Biochemist: What surface does this antibody Fv cover?

Structural biologist: A patch of helices, strands and loops on a bacterial response regulator receiver protein. Every structure and binding outcome here is a computer prediction, with nothing measured.

Biochemist: The target is: MKSIRKIIVVEDEALTAMNLKLQLARFGYNVSNIVPTGEEAIASIEQENPDLILMDIRLAGMLNGIETARQIQTTHKDLPIIFMTGYTDPELQKQAEQLHPLAYVIKPVNIQELKTIISDACIFRSAK

The starting design is: VH: QVQLQQSDAELVKPGASVKISCKASGYIFLNYRMHWAKQKPEQGLEWIGYISPLFGIAKYNEKFKGKATLTADKSSSTAYMQLNSLTSEDSAVYFCKRQYLPHWGQGTTLTVSS VL: DIQMTQSPASLSVSVGETVTITCRASENIGYRLAWYQQKQGKSPQLLVYAADDLADGVPSRFSGSGSGTQYSLKINSLQSEDFGSYYCQHLWRYVLTFGGGTRLEIK

Structure prediction before any mutation:
């Protein structure tokens, strides 16, 4: 089982992010980095070349998750992003959809739901 | 088990409107876009657009703007496509398709009789 | 934005023959391509995803290949149940982009 690969989790609540990493590991997914800010996510992507980004729309730092994803897509247009979302106002909803993310997952994240989305997307055939 | 159940075939007159439904089950409806495609007899598949049911935001193939309106009802896990100002060119089988893996509705045949 | 050019548009072949159908993308799509089979009156059924991964339950006589902008579906030892239409589809992003289709008919 090695369809994936590297996942970066962008989440400013450390316990939430660590729990997600542990749950994903039980299904064979490698969370290679957890970062709390969009700025750190951009840097991590350049260094690690991940296969998937799990991104909270609300982040610490200067960038929210949508602004972060927009910057990522200027250099990595095909890098899949799943937004983890809670309460999101209509303007942010429009901005998120314009980025055409792989999917959304409503917080609190249900790990079985996330596993199904990742499997269904058929996208973890990187660098074959 | 994922299922996409579409509404029954429609026979309508030119100039009318029709609303085709696609009821989803076996997965979390809000997590996936629902796409729609058109197929005329002995022709290929043509993408119409999608609805993002979480946000109620639709995107359309330019060819179908003004012809199709895509909506979703979160409480019933049902996507809808309304087709307006029908002509014989709209006679086709219409499919809903969940984004990504290969879940298609069974198709809804629309016949616009002149 | 991405266009898929599928060829041939139709083939007339006999049971037992080997068939190759091709699909060209207008830009590099990085293995993000699926193949579908469609029987008359039915919805499309997935054969291959991610360019060369066989879907569950699909016979091994089907195989996908390709990368970049060029992709192929091969059917070895054609069976009578393989006649129908075949489509490629680009798997990524917010649109569904289909090839024009290939009708496979009995000679």
């Amino acid at each position: 089982m090695k369809s994936i690969r590297k996942i970066i989790v962008v989440e400013d609540e450390a316990l939430t992010a660590m729990n997600l990493k542990l749950q994903l590991a039980r299904f064979g997914y490698n969370v290679s980095n957890i970062v709390p800010t969009g700025e750190e996510a951009i840097a991590s992507i350049e260094q690690e070349n991940p296969d998937l980004i799990l991104m909270d729309i609300r982040l610490a730092g200067m960038l929210n998750g949508i602004e972060t994803a927009r910057q990522i897509q200027t250099t990595h247009k095909d890098l899949p992003i799943i937004f983890m979302t809670g309460y999101t106002d209509p303007e942010l909803q429009k901005q998120a959809e314009q980025l055409h993310p792989l999917a959304y997952v409503i917080k609190p994240v249900n790990i079985q739901e996330l596993k199904t989305i990742i499997s269904d997307a058929c996208i973890f055939r990187s660098a074959k | 088990q994922v299922q996409l159940q579409q509404s029954d075939a429609e026979l309508v007159k030119p100039g009318a409107s029709v609303k085709i439904s696609c009821k989803a089950s076996g997965y979390i409806f809000l997590n996936y876009r629902m796409h729609w495609a058109k197929q005329k007899p002995e022709q290929g598949l043509e993408w119409i657009g999608y609805i993002s049911p979480l946000f109620g935001i639709a995107k359309y193939n330019e060819k179908f703007k003004g012809k199709a309106t895509l909506t979703a009802d979160k409480s019933s896990s049902t996507a809808y496509m309304q087709l307006n100002s029908l002509t014989s060119e709209d006679s086709a089988v219409y499919f809903c398709k969940r984004q990504y893996l290969p879940h298609w509705g069974q198709g809804t045949t629309l016949t616009v009789s002149s | 934005d991405i266009q898929m050019t599928q060829s041939p548009a139709s083939l007339s072949v006999s049971v037992g023959e080997t068939v190759t159908i091709t699909c060209r993308a207008s830009e590099n799509i990085g293995y993000r391509l699926a193949w579908y089979q469609q029987k008359q009156g039915k919805s499309p059924q997935l054969l291959v995803y991610a360019a060369d991964d066989l879907a569950d339950g699909v016979p091994s006589r089907f195989s996908g290949s390709g990368s970049g902008t060029q992709y192929s579906l091969k059917i070895n030892s054609l069976q009578s149940e393989d006649f129908g239409s075949y489509y490629c589809q680009h798997l990524w992003r917010y649109v569904l982009t289909f090839g024009g289709g290939t009708r496979l008919e009995i000679k």

Numbering runs sequentially along each chain, and residues without a heavy-chain or light-chain label are the target's.

Take heavy-chain Y100V with light-chain W92H. The tyrosine hydrogen-bonds to the L102 backbone and rests against L102 and A121; the tryptophan touches P80, L102 and I123. Does predicted binding drop?

Structural biologist: Yes, sharply. The mutant cannot be placed reliably, so its contacts are unknown. Shrinking two aromatics at once probably removes too much packing. The starting sequence remains the working design.

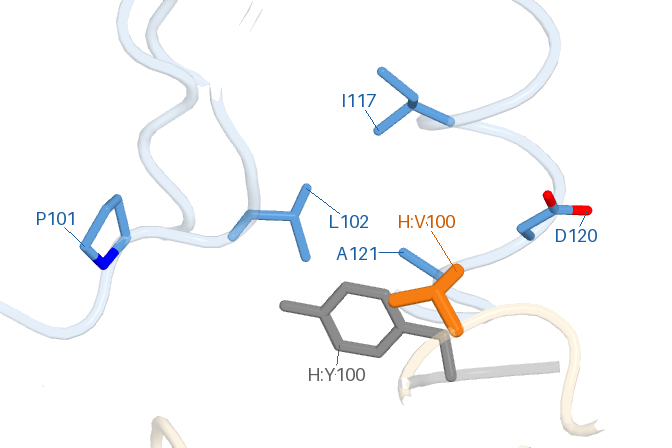
Heavy-chain Y100V overlaid on the earlier pose, with the old side chain gray, the new one orange, and target residues including L102 and A121 blue. In every panel, a dashed line is a polar contact in that particular model; some don't hold up in repeat predictions, and the text doesn't count them.

Biochemist: Heavy-chain R33N replaces an arginine that salt-bridges E97 and hydrogen-bonds to the P101 backbone; light-chain R32G replaces one grazing D78. Is this mutant predicted to bind more tightly?

Structural biologist: No, far less tightly, and no dependable pose emerges. Losing the E97 charge pair is a plausible cause, though the swaps aren't separated.

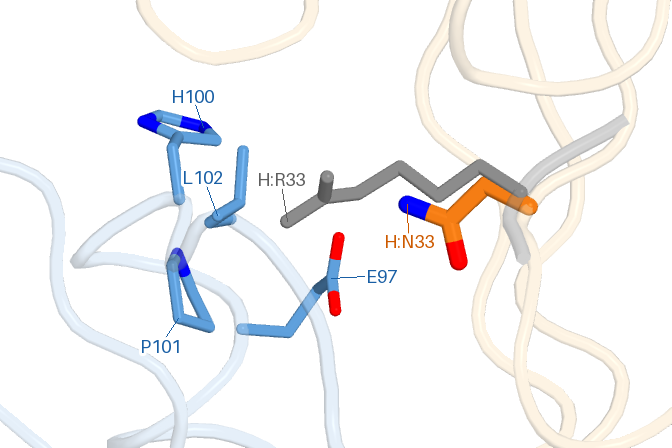
Heavy-chain R33N overlaid on the earlier pose, near target E97 and P101.

Biochemist: Heavy-chain L30T replaces a leucine touching I106, and heavy-chain Y100F changes that tyrosine beside L102 and A121. Suppose I claim this binds better. Agree or disagree?

Structural biologist: Agree, it is predicted to, and both swaps enter the working design. The threonine has no stable contact, while the phenylalanine lies against L102, D120, A121 and F124. Heavy-chain Q99 now bonds to the L102 backbone, which may make the hydroxyl dispensable.

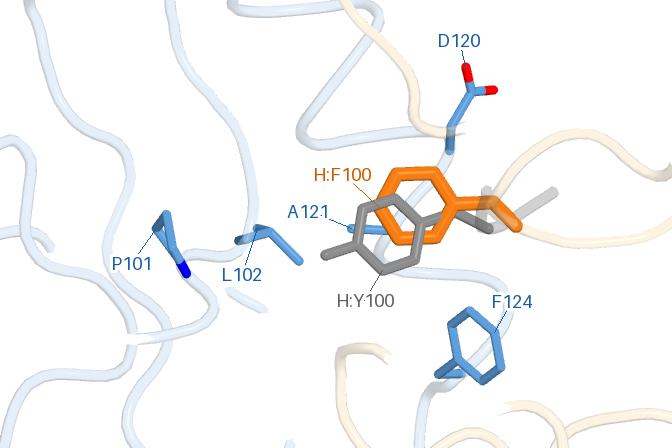
Heavy-chain Y100F among target L102, D120, A121 and F124.

Biochemist: Light-chain Y31N replaces a ring on S126 and K128, and light-chain Y94T one on H100. How does this rank against the working design?

Structural biologist: About level in predicted binding, so neither is kept. The asparagine just brushes R125 and the threonine still meets H100, suggesting neither ring is essential.

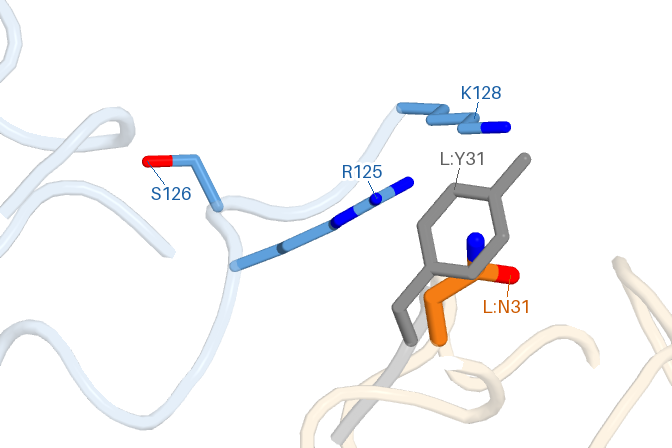
Light-chain Y31N near target R125, S126 and K128.

Biochemist: Judge heavy-chain R33I with light-chain A50Y. The arginine holds E97 and the P101 backbone; the alanine skims I123, F124, R125 and K128. Does modelled binding fall?

Structural biologist: Yes, steeply. The isoleucine hardly reaches E97, the tyrosine leans on R125, and the pose shifts, separating heavy-chain F100 from F124. The lost salt bridge, the added bulk or both could be responsible.

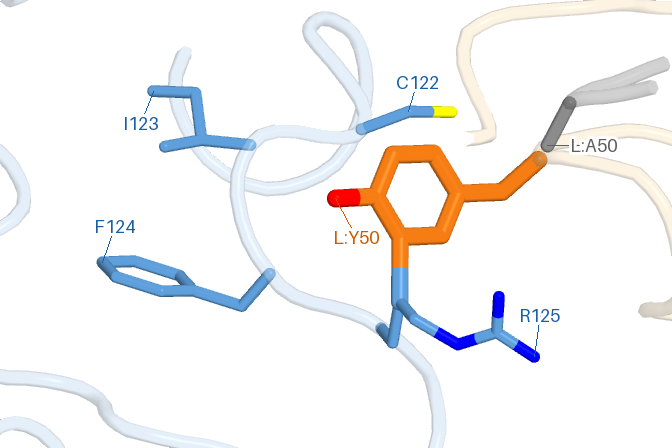
Light-chain A50Y beside target I123, F124 and R125.

Biochemist: Light-chain G30N changes a glycine with no lasting contact, and light-chain Y94H the tyrosine on H100. Is binding expected to be tighter?

Structural biologist: Yes, tighter, and both carry forward. The asparagine finds no consistent partner either, and the histidine still sits on H100, so the contacts don't explain the gain.

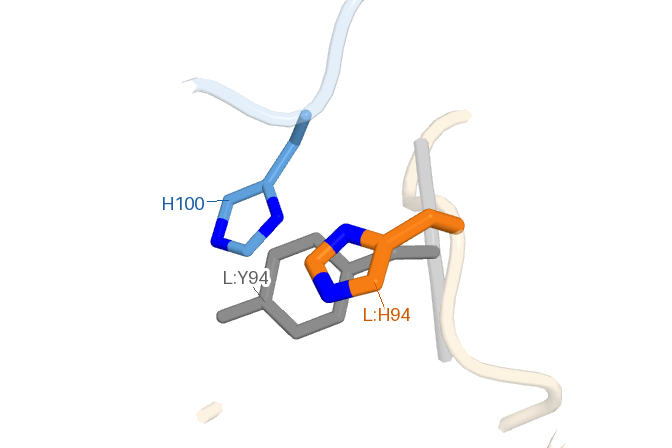
Light-chain Y94H beside target H100.

Biochemist: Light-chain W92R replaces the tryptophan, now on P80 and F124, and light-chain H94N the histidine on H100. Would you agree this is a better binder?

Structural biologist: I disagree; it is predicted about equal, and the working design stands. The new arginine and light-chain R93 both form salt bridges with D78, but the newcomer also nears positive K77, and the asparagine only skims H100 and P101. Gains and losses may cancel.

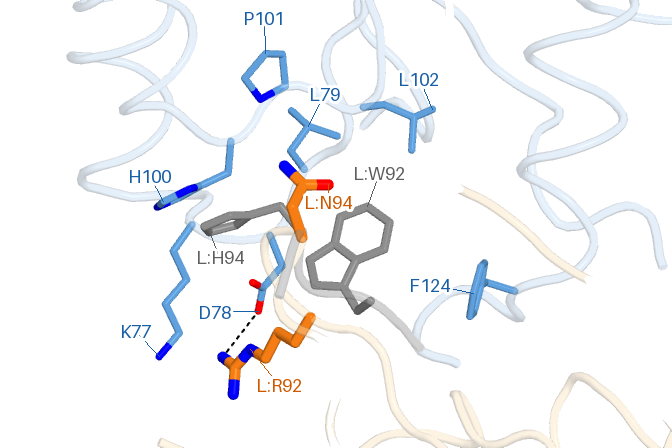
Light-chain W92R and light-chain H94N near target K77, D78, H100 and P101.

Biochemist: Heavy-chain I28K changes an isoleucine against E113, and heavy-chain L101S a leucine without a regular target partner. Where does this mutant rank?

Structural biologist: Above the working design in predicted binding, so it takes over. The lysine packs against E113 without a salt bridge, and the serine grazes F124. Heavy-chain R33 gains a hydrogen bond to the L102 backbone as heavy-chain Q99 loses its own, heavy-chain S52 bonds to E97, and heavy-chain F55 reaches T88. A positive charge near E113 may help, as may these adjustments.

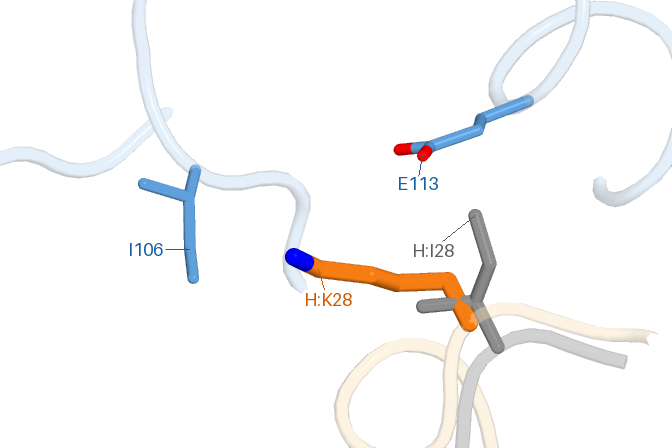
Heavy-chain I28K near target I106 and E113.

Biochemist: Judge heavy-chain F55D with light-chain W92E. The phenylalanine covers T88, Q93 and Y104; the tryptophan now rests on D78. Does computed binding drop?

Structural biologist: Yes, by a lot. The aspartate keeps Q93 but sits near E97, which loses its bond to heavy-chain S52, and the glutamate approaches D78. Repulsion between acids probably compounds the lost packing.

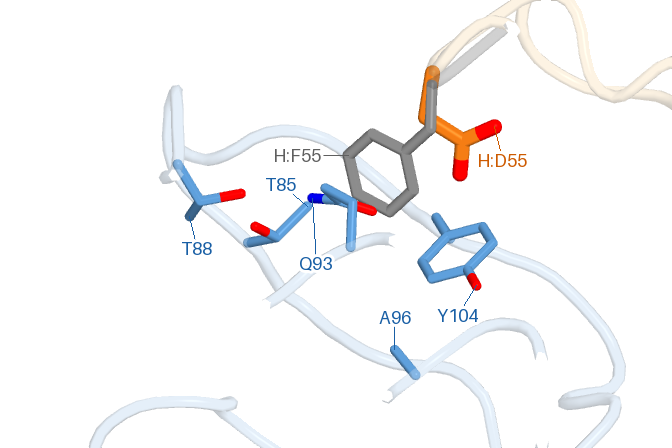
Heavy-chain F55D near target T88, Q93 and Y104.

Biochemist: Heavy-chain F100I replaces the ring contacting L102, D120, A121, F124 and R125. Light-chain A50R replaces an alanine brushing I123, S126 and K128. Does this bind more tightly?

Structural biologist: No, less tightly, by prediction. The arginine hydrogen-bonds to the C122 backbone, but the isoleucine retains only L102 and D120. A branched side chain may fill this site less well than a flat ring.

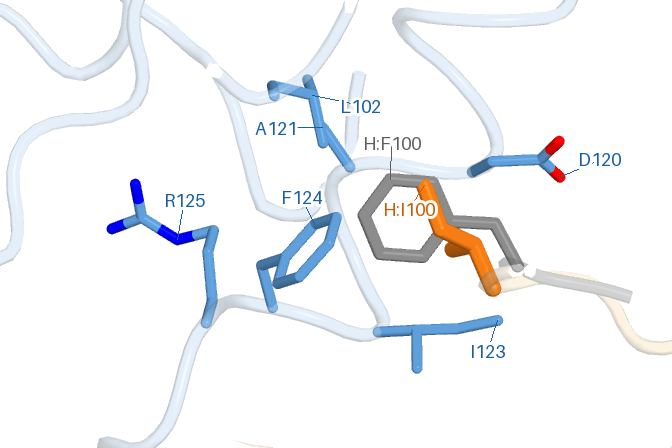
Heavy-chain F100I among target L102, D120, A121 and F124.

Biochemist: Heavy-chain F55G and heavy-chain F100L replace the ring beside Y104 and the ring beside L102 and F124. Claim: binding improves. Agree?

Structural biologist: Disagree; predicted binding is worse. The glycine backbone bonds to Q93, heavy-chain S52 switches from E97 to Q93, and the leucine keeps just L102 and R125. Hydrogen bonds apparently don't repay the lost packing.

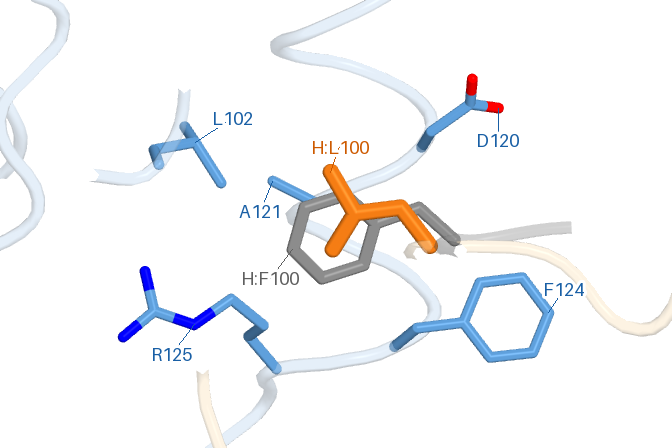
Heavy-chain F100L near target L102, F124 and R125.

Biochemist: Heavy-chain I57Q changes an isoleucine lying across Q93, K94 and E97. Light-chain R93Y changes an arginine that bonds to the K77 backbone and touches H100. How would you rank it?

Structural biologist: Below the working design in modelled binding. The glutamine loses Q93. The tyrosine bonds to the H100 backbone and touches H100, P101, L102 and R125, but light-chain H94 and heavy-chain R33 each lose a bond to the target backbone. Its new contacts may come at their expense.

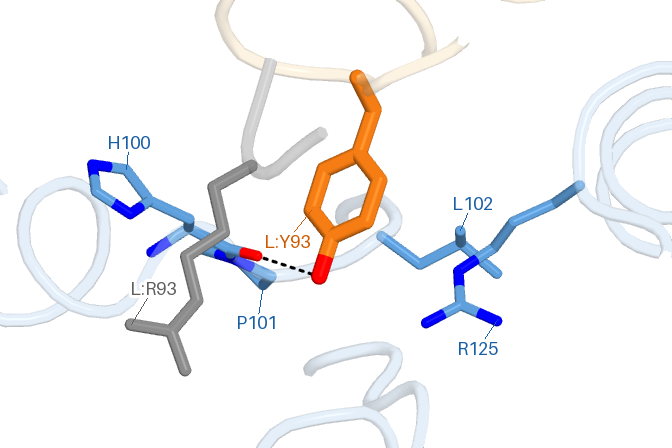
Light-chain R93Y near target H100, P101, L102 and R125, with the old binder overlaid on the new pose.

Biochemist: Judge heavy-chain S101Y with light-chain D52Q. The serine grazes F124, and the aspartate salt-bridges K128. Does predicted binding decline?

Structural biologist: Yes, it declines. The tyrosine reaches C122, but the glutamine has no steady partner, heavy-chain F100 loses R125, and heavy-chain P102 loses F124. Both the missing charge pair and crowding in the loop could contribute.

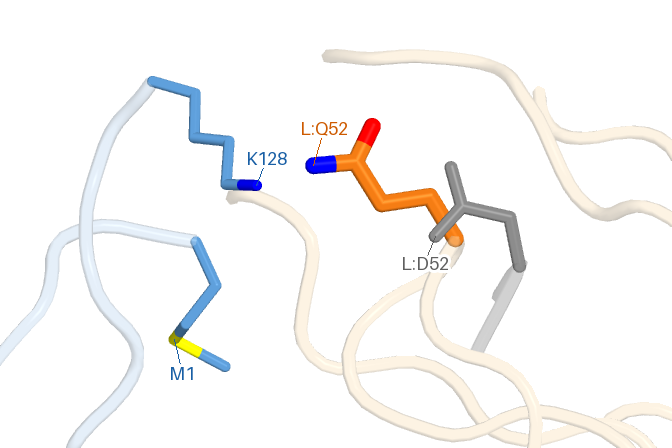
Light-chain D52Q near target M1 and K128.

Biochemist: Now pair heavy-chain F100L with light-chain W92D, replacing the ring spanning L102, D120, A121, F124 and R125 and the tryptophan on D78. Is the grip tighter?

Structural biologist: No, it is computed to be weaker. The leucine misses A121 and R125, the aspartate makes no lasting contact, and heavy-chain R33 loses its L102 bond. Reduced packing again seems likely to matter.

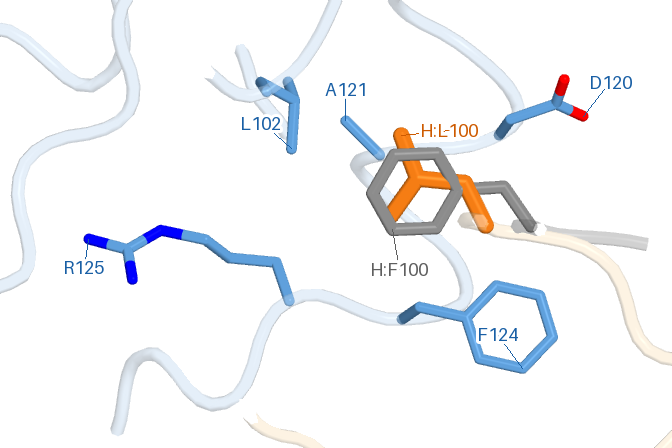
Heavy-chain F100L among target L102, D120, A121, F124 and R125.

Biochemist: Heavy-chain T30M changes a threonine skimming Y104 and I106, and light-chain L91V a leucine skimming F124. If I call this a better binder, do you agree?

Structural biologist: No, it is predicted to bind far worse. The methionine settles on I106 and the valine still brushes F124, while heavy-chain S52 loses E97 and heavy-chain F55 loses T88. These modest changes don't account for so large a fall.

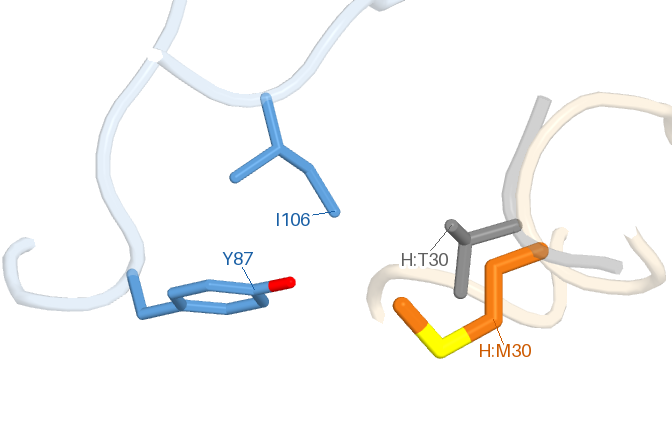
Heavy-chain T30M near target Y87 and I106.

Biochemist: Which design comes out best overall?

Structural biologist: The one carrying heavy-chain I28K, L30T, Y100F and L101S, plus light-chain G30N and Y94H. It is predicted to bind far better than the start.

Its sequence is: VH: QVQLQQSDAELVKPGASVKISCKASGYKFTNYRMHWAKQKPEQGLEWIGYISPLFGIAKYNEKFKGKATLTADKSSSTAYMQLNSLTSEDSAVYFCKRQFSPHWGQGTTLTVSS VL: DIQMTQSPASLSVSVGETVTITCRASENINYRLAWYQQKQGKSPQLLVYAADDLADGVPSRFSGSGSGTQYSLKINSLQSEDFGSYYCQHLWRHVLTFGGGTRLEIK

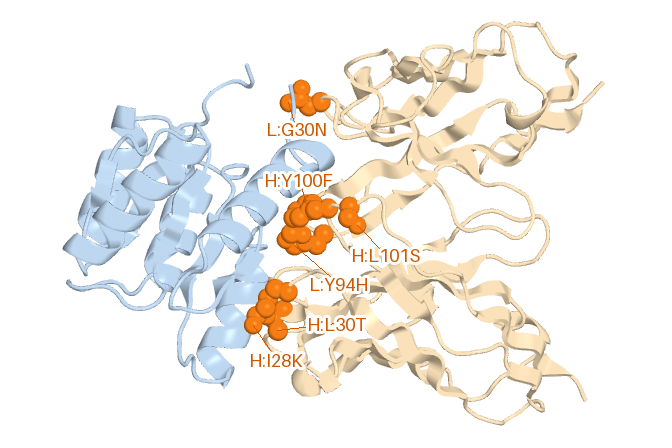
The final complex, with the target pale blue, the binder pale orange, and side chains that differ from the start as orange spheres.

Biochemist: So what does this target want from a binder?

Structural biologist: Since the swaps come in pairs, individual roles are inferences. The predictions favor phenylalanine at heavy-chain 100, against L102, A121 and F124, and at heavy-chain 55, against Q93 and Y104. They favor opposite charges too: heavy-chain R33 with E97, and light-chain D52 with K128. Heavy-chain R98 pairs with D120 and light-chain D53 with K128, though neither is varied.

The preferred design also has lysine at heavy-chain 28, small polar residues at heavy-chain 30 and 101, and light-chain R93 and H94 bonding to the target backbone. Light-chain 31 and 94 appear tolerant, and light-chain 92 can accommodate arginine. The predictions argue against acids beside E97 or D78, bulk at light-chain 50, and trading either of those phenylalanines for a side chain without a ring.